An antibody aimed at this site on sporulation initiation phosphotransferase F, from Flavobacteriaceae, faced a mixed chemical problem. Oily side chains lay close to basic and acidic ones, so covering the hydrophobic surface risked stripping water from charges that would then need new partners.

The target sequence was: MTINTICIIDDDPIFVFGSKILLRNNSFASDYLICQNGKEALDVITPLIESEESLPEVIFLDLNMPIMDGWEFLDEFGKLSEENNIRIYILSSSVDSRDIERAKNYGMVNGFIAKPLTDAKIKELAQEIEG

The starting antibody Fv was: VH: EVQLEESGPELVKPGASVKISCKASGYSFTRHWINWLRQKPGQGLEWIGWVANSLKYYNEKFKDKATLTADTSSSIVYMHLSSLTSDDNAVYFCTRERSMEYLDYWGEGTLLTVSS VL: DILMTQTPLSLPVSLGDQASISCRSSQSLQPDILSNYIEWYLQKPGQSPTLLIYKASNRYSGVPDRFSGSGSGTDFTLKISRVEAEDLGVYYCFQSLSLSYTFGAGTKLEVK

Predicted complex (target, then binder):
Amino acid sequence: MTINTICIIDDDPIFVFGSKILLRNNSFASDYLICQNGKEALDVITPLIESEESLPEVIFLDLNMPIMDGWEFLDEFGKLSEENNIRIYILSSSVDSRDIERAKNYGMVNGFIAKPLTDAKIKELAQEIEG
Amino acid sequence: EVQLEESGPELVKPGASVKISCKASGYSFTRHWINWLRQKPGQGLEWIGWVANSLKYYNEKFKDKATLTADTSSSIVYMHLSSLTSDDNAVYFCTRERSMEYLDYWGEGTLLTVSS
Amino acid sequence: DILMTQTPLSLPVSLGDQASISCRSSQSLQPDILSNYIEWYLQKPGQSPTLLIYKASNRYSGVPDRFSGSGSGTDFTLKISRVEAEDLGVYYCFQSLSLSYTFGAGTKLEVK
Repeated sequence: MTINTICIIDDDPIFVFGSKILLRNNSFASDYLICQNGKEALDVITPLIESEESLPEVIFLDLNMPIMDGWEFLDEFGKLSEENNIRIYILSSSVDSRDIERAKNYGMVNGFIAKPLTDAKIKELAQEIEG
Repeated sequence: EVQLEESGPELVKPGASVKISCKASGYSFTRHWINWLRQKPGQGLEWIGWVANSLKYYNEKFKDKATLTADTSSSIVYMHLSSLTSDDNAVYFCTRERSMEYLDYWGEGTLLTVSS
Repeated sequence: DILMTQTPLSLPVSLGDQASISCRSSQSLQPDILSNYIEWYLQKPGQSPTLLIYKASNRYSGVPDRFSGSGSGTDFTLKISRVEAEDLGVYYCFQSLSLSYTFGAGTKLEVK
């Protein structure tokens, strides 16, 4: 799978900038869509699903955000077309076993990654997507 | 064609506030960042901050001076400058940052004059 | 903040001369072998800046081949092989590796 567009859903601009640099340095994607909460992400992504415009192939999703958190986003996103090939990775400041178990209820969630992103984590992720 | 249309020149009194606009057209607004810069007369370029969709980040120097907002439905970024003094006399540019690579399209600049 | 030091600040030339402008960063702008987070911009009198070079050595679309960029890490150079009248103005180096983007102070290229 060739990754052209990534969406980062996170309200922390420092994390967003750092993640973009790391992903770019590893040639992980060509293009970046930034959303600061789940509602903004749905507003941007829903029209892309309904049209033939390019969708993000990967979403990095923070859980704790104002307005619409990561779990609420997953609930609403799960109501959209199942034929999209979007991979969702949850990013969390801590890896709680309860959150991991909850995430298993969402078929579109491909993984759970502890913040921060690192070169090693990005390389592992790229191998998983290829592989 | 990509275009960034800045609002026209501003002449204001000390202590006032001003709101400068940058209207983007010709591309997908949510996929690229907008940066704001300042250039005082006869001086170099200073970076003020960026806007990515609704997410913002500021140069620490400008945190108490500038407030950036975006209307994503109309593809307009705004910069509000407060408590103006003659030290704020400058041309203010908006520019598009293409996927964190480079600043490829620039507004024509907005001249701000704060006169006593 | 990453400090960007340009030299010289003023560069008088005769048309047809070669010109060389230096930019030194206080930190490496090269997080990996293939990436240098430095660009060069030209601001002609009364105009907005325009992009010349990105990633240290790549010419932006439409930039004449008399412009070339080189360097890595902390030391970078912009060269103009034969200066033309349209090349006069102020040249800025710029880094976008850190959260706080910074420009060099500028180099004014002007006729002797």

Numbering runs sequentially along each chain, not by an antibody scheme. Binder residues are marked VH or VL, and all others belong to the target. Every structure and binding outcome here was a computational estimate, and none was measured. Each variant was built on the best design so far, the incumbent, and compared with it.

The first variant combined VH R31T, VH S54V and VL S96K. VH R31, in CDR-H1, had hydrogen-bonded to target T5 and the backbone of target S54. VH S54 had bonded to E40 and rested on Q36, while VL S96 grazed F17 and I21. The result was a far poorer predicted binder. It could not be placed reliably on the target, so lost hydrogen bonds were only a plausible cause.

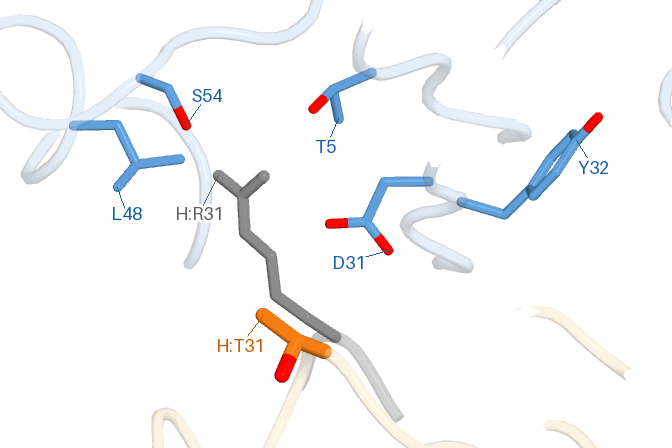
VH R31T is overlaid on the earlier pose near target T5, D31 and S54, with the old side chain gray, the new one orange and target residues blue. The close-ups each come from a single predicted structure, whose polar contacts are dashed; a bond that most other predictions lack is treated as absent in the text.

VH R98S and VH S99L changed neighbors in CDR-H3, where the arginine had no lasting contact and the serine hydrogen-bonded to target D31. This pair made a poorer predicted binder. The leucine merely leaned on D31, and VH M100 lost contact with K20. Trading a carboxylate's polar partner for hydrocarbon, with little new packing, probably did not pay.

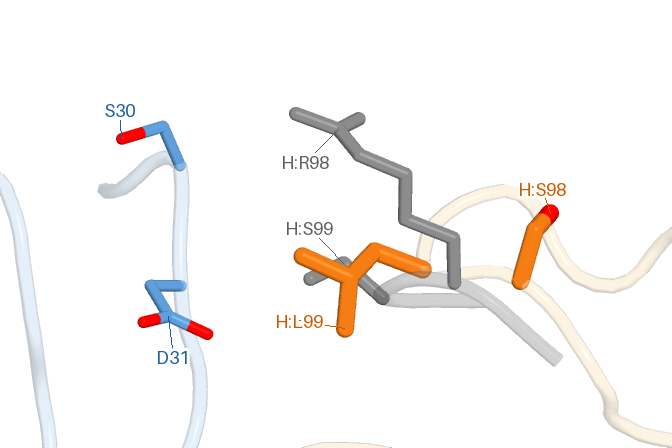
VH S99L and VH R98S are shown with target S30 and D31.

VH S99T altered the same partner of target D31, alongside VL L99W in CDR-L3, where leucine had covered I14 and F17. The variant was a far poorer predicted binder, with no dependable pose. Tryptophan may have been too bulky for that helical patch, although the threonine could have contributed.

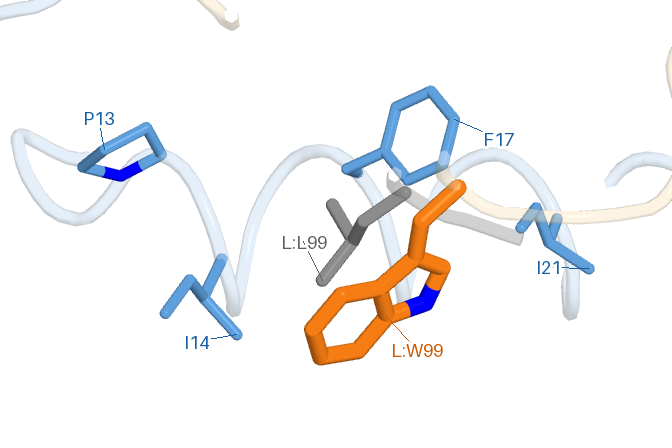
VL L99W is shown with target P13, I14, F17 and I21.

In CDR-H2 came VH L55Q and VH Y57F. The leucine had nestled among target D11, P13, V16, I34 and Q36, and the tyrosine lay against P13 and I14. A far poorer predicted binder resulted, and its placement was uncertain. Polar glutamine likely suited the leucine's partly oily niche badly, but its effect could not be separated from the loss of the tyrosine hydroxyl.

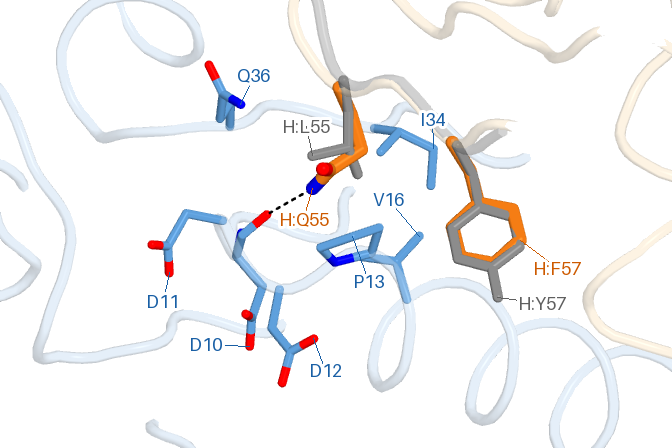
VH L55Q and VH Y57F appear beside target P13, V16, I34 and Q36.

The next edits were VH Y57R, VL D32G and VL L99P. The old residues had touched, respectively, target P13 and I14, the edge of N25, and I14 and F17. This was a far poorer predicted binder than the incumbent. No trustworthy pose emerged, but arginine and proline plausibly disrupted the hydrophobic cover around I14.

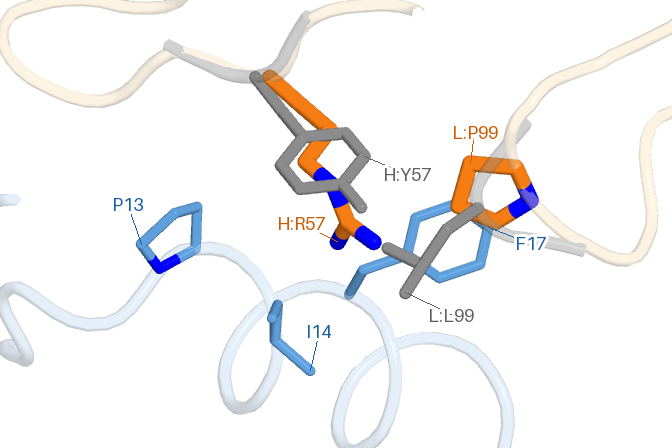
VH Y57R and VL L99P are overlaid on the earlier pose near target P13, I14 and F17.

VH R31N and VH Y57V shortened the arginine that reached target T5 and S54 and the tyrosine that met P13 and I14. Together they gave a far poorer predicted binder with no settled orientation. Either replacement may have lacked the reach to preserve those contacts.

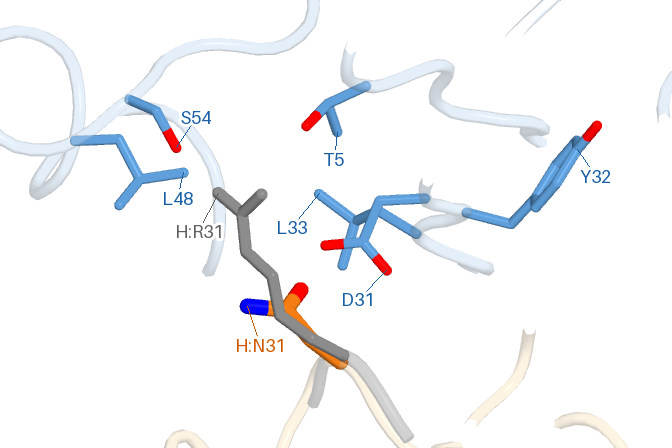
VH R31N is overlaid on the earlier pose near target T5, D31 and S54.

VH T30V and VL Y37F each took away a hydroxyl. The threonine had touched target V44, while the CDR-L1 tyrosine lay on I21 and hydrogen-bonded to N25. The variant was a better predicted binder and became the incumbent, carrying both edits forward. VH V30 touched L33 as well as V44, VL F37 met I21 and R24, and VL D32 now supplied a hydrogen bond to N25. Extra packing without stranding N25 may explain the gain, though neither edit was tested alone.

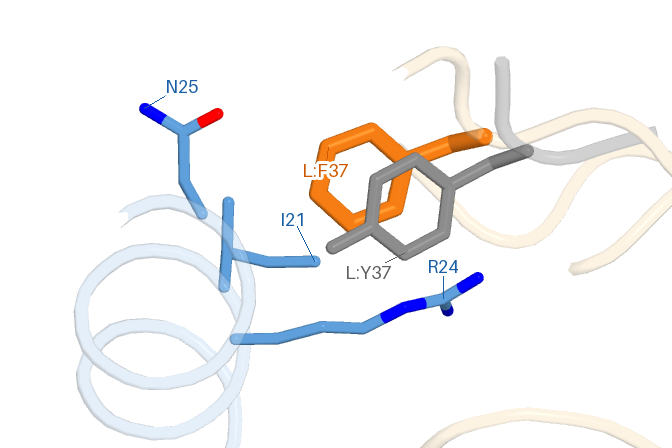
VL Y37F is shown with target I21, R24 and N25.

VL S35A and VL E39R followed in CDR-L1. In the new incumbent, the serine skimmed target N25 and the glutamate formed a salt bridge with R24. The outcome was a poorer predicted binder. Alanine settled against N25, but the arginine found no steady partner, and the salt bridges from VH R31 to target D31 and from VH E97 to K20 also disappeared. Reversing the charge beside R24 was the likelier cause.

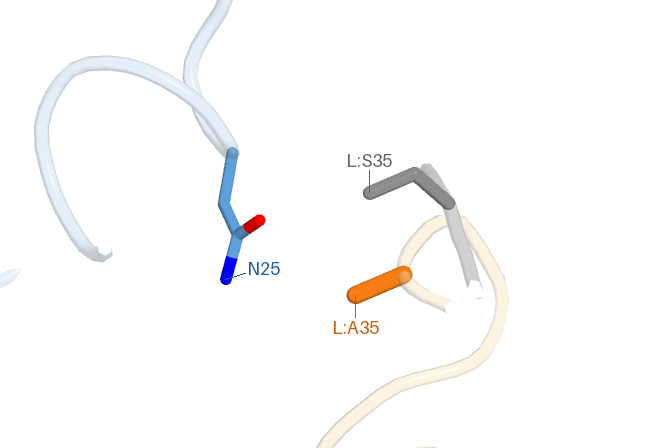
VL S35A appears next to target N25.

Another variant joined VH R31G to VL P31I and VL S98T. The arginine had engaged target T5, D31, L33 and S54, whereas the VL residues only brushed N25 and F17, respectively. It proved a far poorer predicted binder. Isoleucine gained packing against N25, but glycine scarcely reached D31 and Y32, and VH V30 left V44. Losing the arginine's polar network probably dominated.

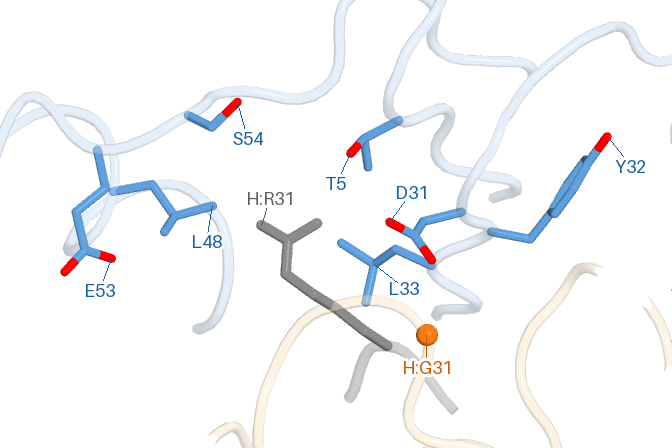
VH R31G is shown with target T5, D31, L33 and S54.

VH L55F, VL F37Y and VL S98A were tried together. The leucine had sat among target D11, P13, V16 and I34, the phenylalanine against I21 and R24, and the serine at the fringe of F17. These edits produced a far poorer predicted binder whose position could not be resolved. A rigid ring may have overfilled the niche at VH 55, though the other edits could not be excluded.

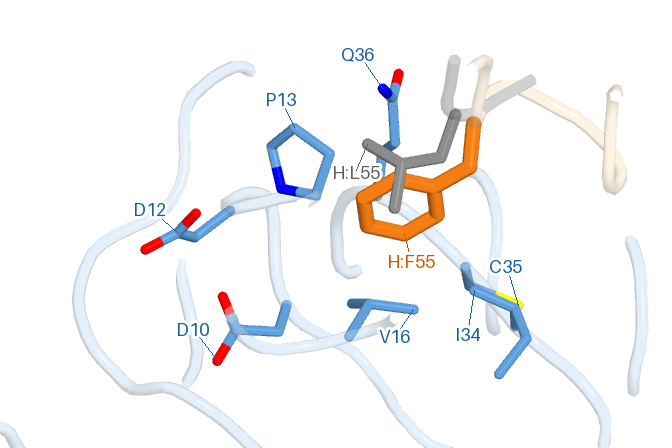
VH L55F appears among target P13, V16, I34 and Q36.

VH S99L returned, now with VH Y102G and VL S96G. At this stage VH S99 hydrogen-bonded to the backbone of target S30, VH Y102 had no regular contact, and VL S96 bonded to R24. This combination was a better predicted binder, and all three edits entered the incumbent. The leucine lodged among L23, R24, A29, D31 and Y32, while the glycines made only glancing contact. Since the same leucine had appeared in a poorer variant earlier, context evidently mattered. The glycines perhaps gave CDR-H3 room to seat it more fully.

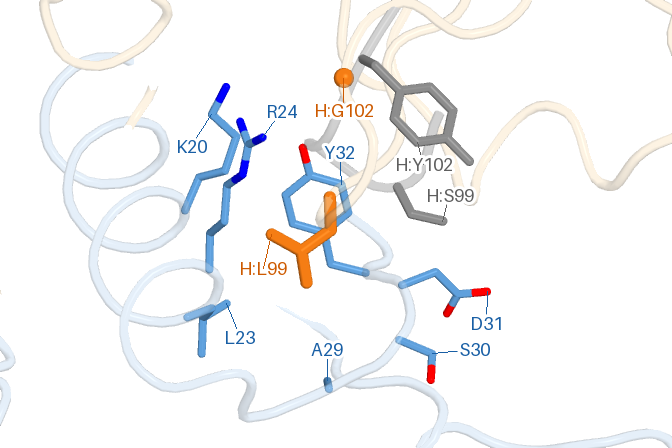
VH S99L and VH Y102G are shown with target L23, R24, A29, D31 and Y32.

VL F37Y, VL Y54F and VL L97D came next. The phenylalanine had spanned target I21, R24 and N25, the framework tyrosine grazed R24, and the leucine touched I21. The variant was about as good a predicted binder as the incumbent, which stayed. Aspartate formed a salt bridge with R24, but neither it nor the restored tyrosine covered I21. The new charge pair may have offset the lost packing.

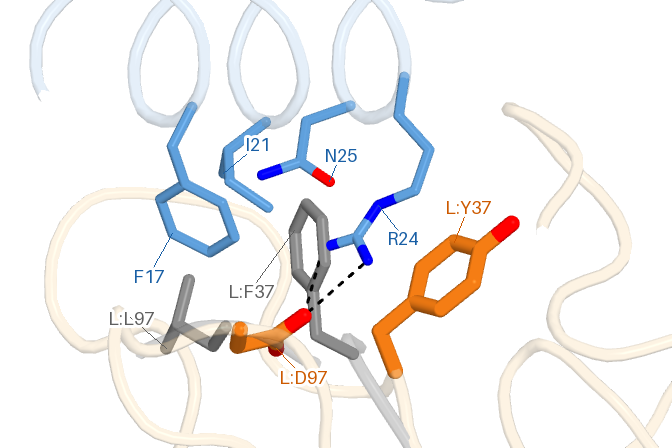
VL F37Y and VL L97D appear with target F17, I21, R24 and N25.

VH R31L, VH Y57V and VH E101D changed each heavy-chain CDR. The arginine had bonded to target T5, D31 and S54, the tyrosine rested on P13, and the glutamate hardly met R24. What emerged was a far poorer predicted binder. Leucine touched only L33, and valine nearly lost P13. VH H32 and VH R98 picked up D31, apparently without making up for the missing contacts.

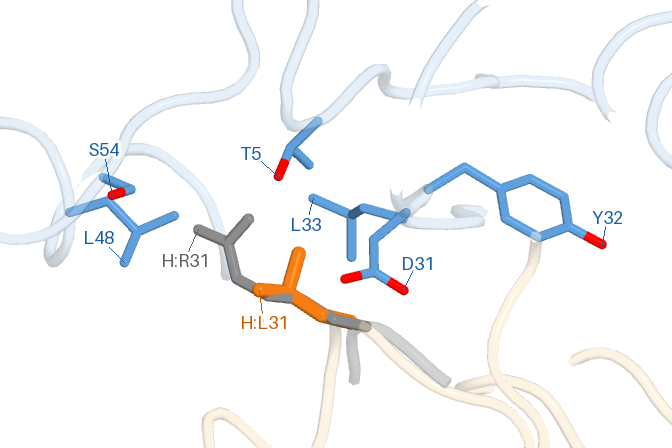
VH R31L is shown with target T5, D31, L33 and S54.

Of the residues changed by VH I34M, VH R98A and VH M100Q, only the methionine had steadily touched the target, lying against R24 and S27 and bonding to R24 through its own backbone. The predicted binder was neither clearly better nor poorer, and the edits were not kept. Glutamine retained the R24 contacts and hydrogen-bonded to the backbones of L23 and A29, perhaps just repaying the cost of burying its amide.

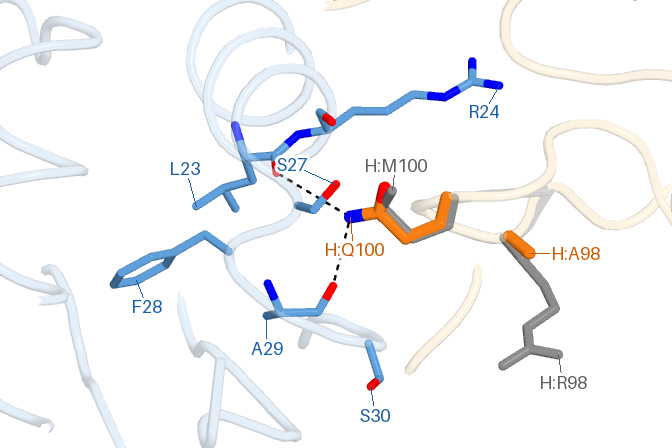
VH M100Q and VH R98A appear near target L23, R24, S27 and A29.

VH R31V and VH L99Y replaced the arginine bonded to target T5, D31 and S54 and the leucine seated by L23, R24 and Y32. They yielded a far poorer predicted binder. Tyrosine packed broadly and added hydrogen bonds to L23 and R24, but valine made only faint contact. The missing arginine was the likelier explanation, although a contact-rich tyrosine was not necessarily a favorable one.

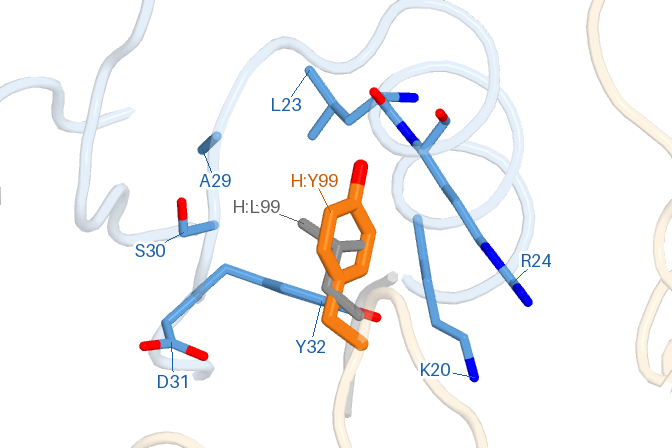
VH L99Y is shown among target K20, L23, R24, A29 and Y32.

VH S54H, VL F37I and VL S98I altered the serine at target Q36 and E40, the ring over I21, R24 and N25, and the serine bordering F17. The variant was a comparable predicted binder, leaving the incumbent in place. Histidine lay against E40 without the hydrogen bond, VL I37 kept only R24, and VL I98 remained peripheral. New packing by VH Y57 on I14 and VH L99 on K20 may have balanced the losses.

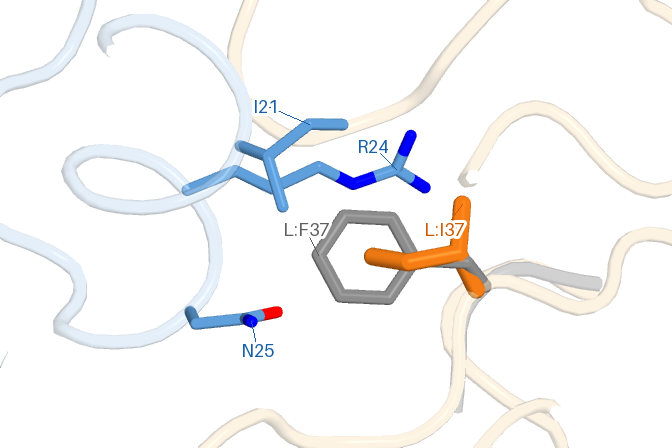
VL F37I appears beside target I21, R24 and N25.

VH R31F was combined with the reversions VH L99S and VL G96S. The arginine had held target T5, D31 and S54, the leucine had filled the space by L23 and Y32, and the glycine skirted F17 and I21. This made a far poorer predicted binder. Phenylalanine contacted T5, L33 and L48, and the serines regained hydrogen bonds to S30 and R24. Those contacts seemingly could not replace the arginine's charge pairing and the leucine's packing.

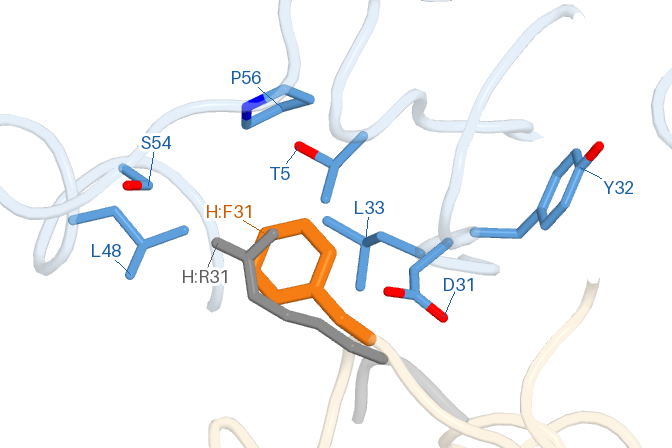
VH R31F is shown with target T5, Y32, L33 and L48.

The best design overall was therefore the eleventh variant, carrying VH T30V, VH S99L, VH Y102G, VL Y37F and VL S96G. It was a far better predicted binder than the start, with a confidently modelled interface.

Its sequence was: VH: EVQLEESGPELVKPGASVKISCKASGYSFVRHWINWLRQKPGQGLEWIGWVANSLKYYNEKFKDKATLTADTSSSIVYMHLSSLTSDDNAVYFCTRERLMEGLDYWGEGTLLTVSS VL: DILMTQTPLSLPVSLGDQASISCRSSQSLQPDILSNFIEWYLQKPGQSPTLLIYKASNRYSGVPDRFSGSGSGTDFTLKISRVEAEDLGVYYCFQGLSLSYTFGAGTKLEVK

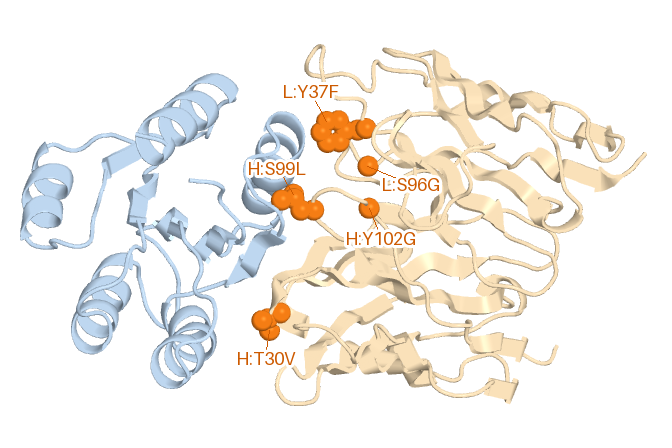
The final complex is shown with the target pale blue, the binder pale orange and side chains that differ from the start as orange spheres.

For this target, the predictions favored fitted hydrophobic contacts bordered by complementary charges. VH W33, VH W50, VH L55, VH Y57, VL L99 and VL Y101 covered the surface around target P13, I14, V16, F17 and I34. Acidic VH E97 and VL E39 answered K20 and R24, while the long, basic VH R31 paired with target D31 and reached T5 and S54. Leucine at VH 99 was favored in the company of glycines at VH 102 and VL 96, as was valine at VH 30 together with phenylalanine at VL 37. There was some latitude at VH 54, VH 100 and VL 37.

The predictions argued against putting a positive charge at VL 39, and more strongly against replacing VH R31, VH L55, VH Y57 or VL L99. Every variant that changed one of those four was a far poorer predicted binder, although each also carried other edits.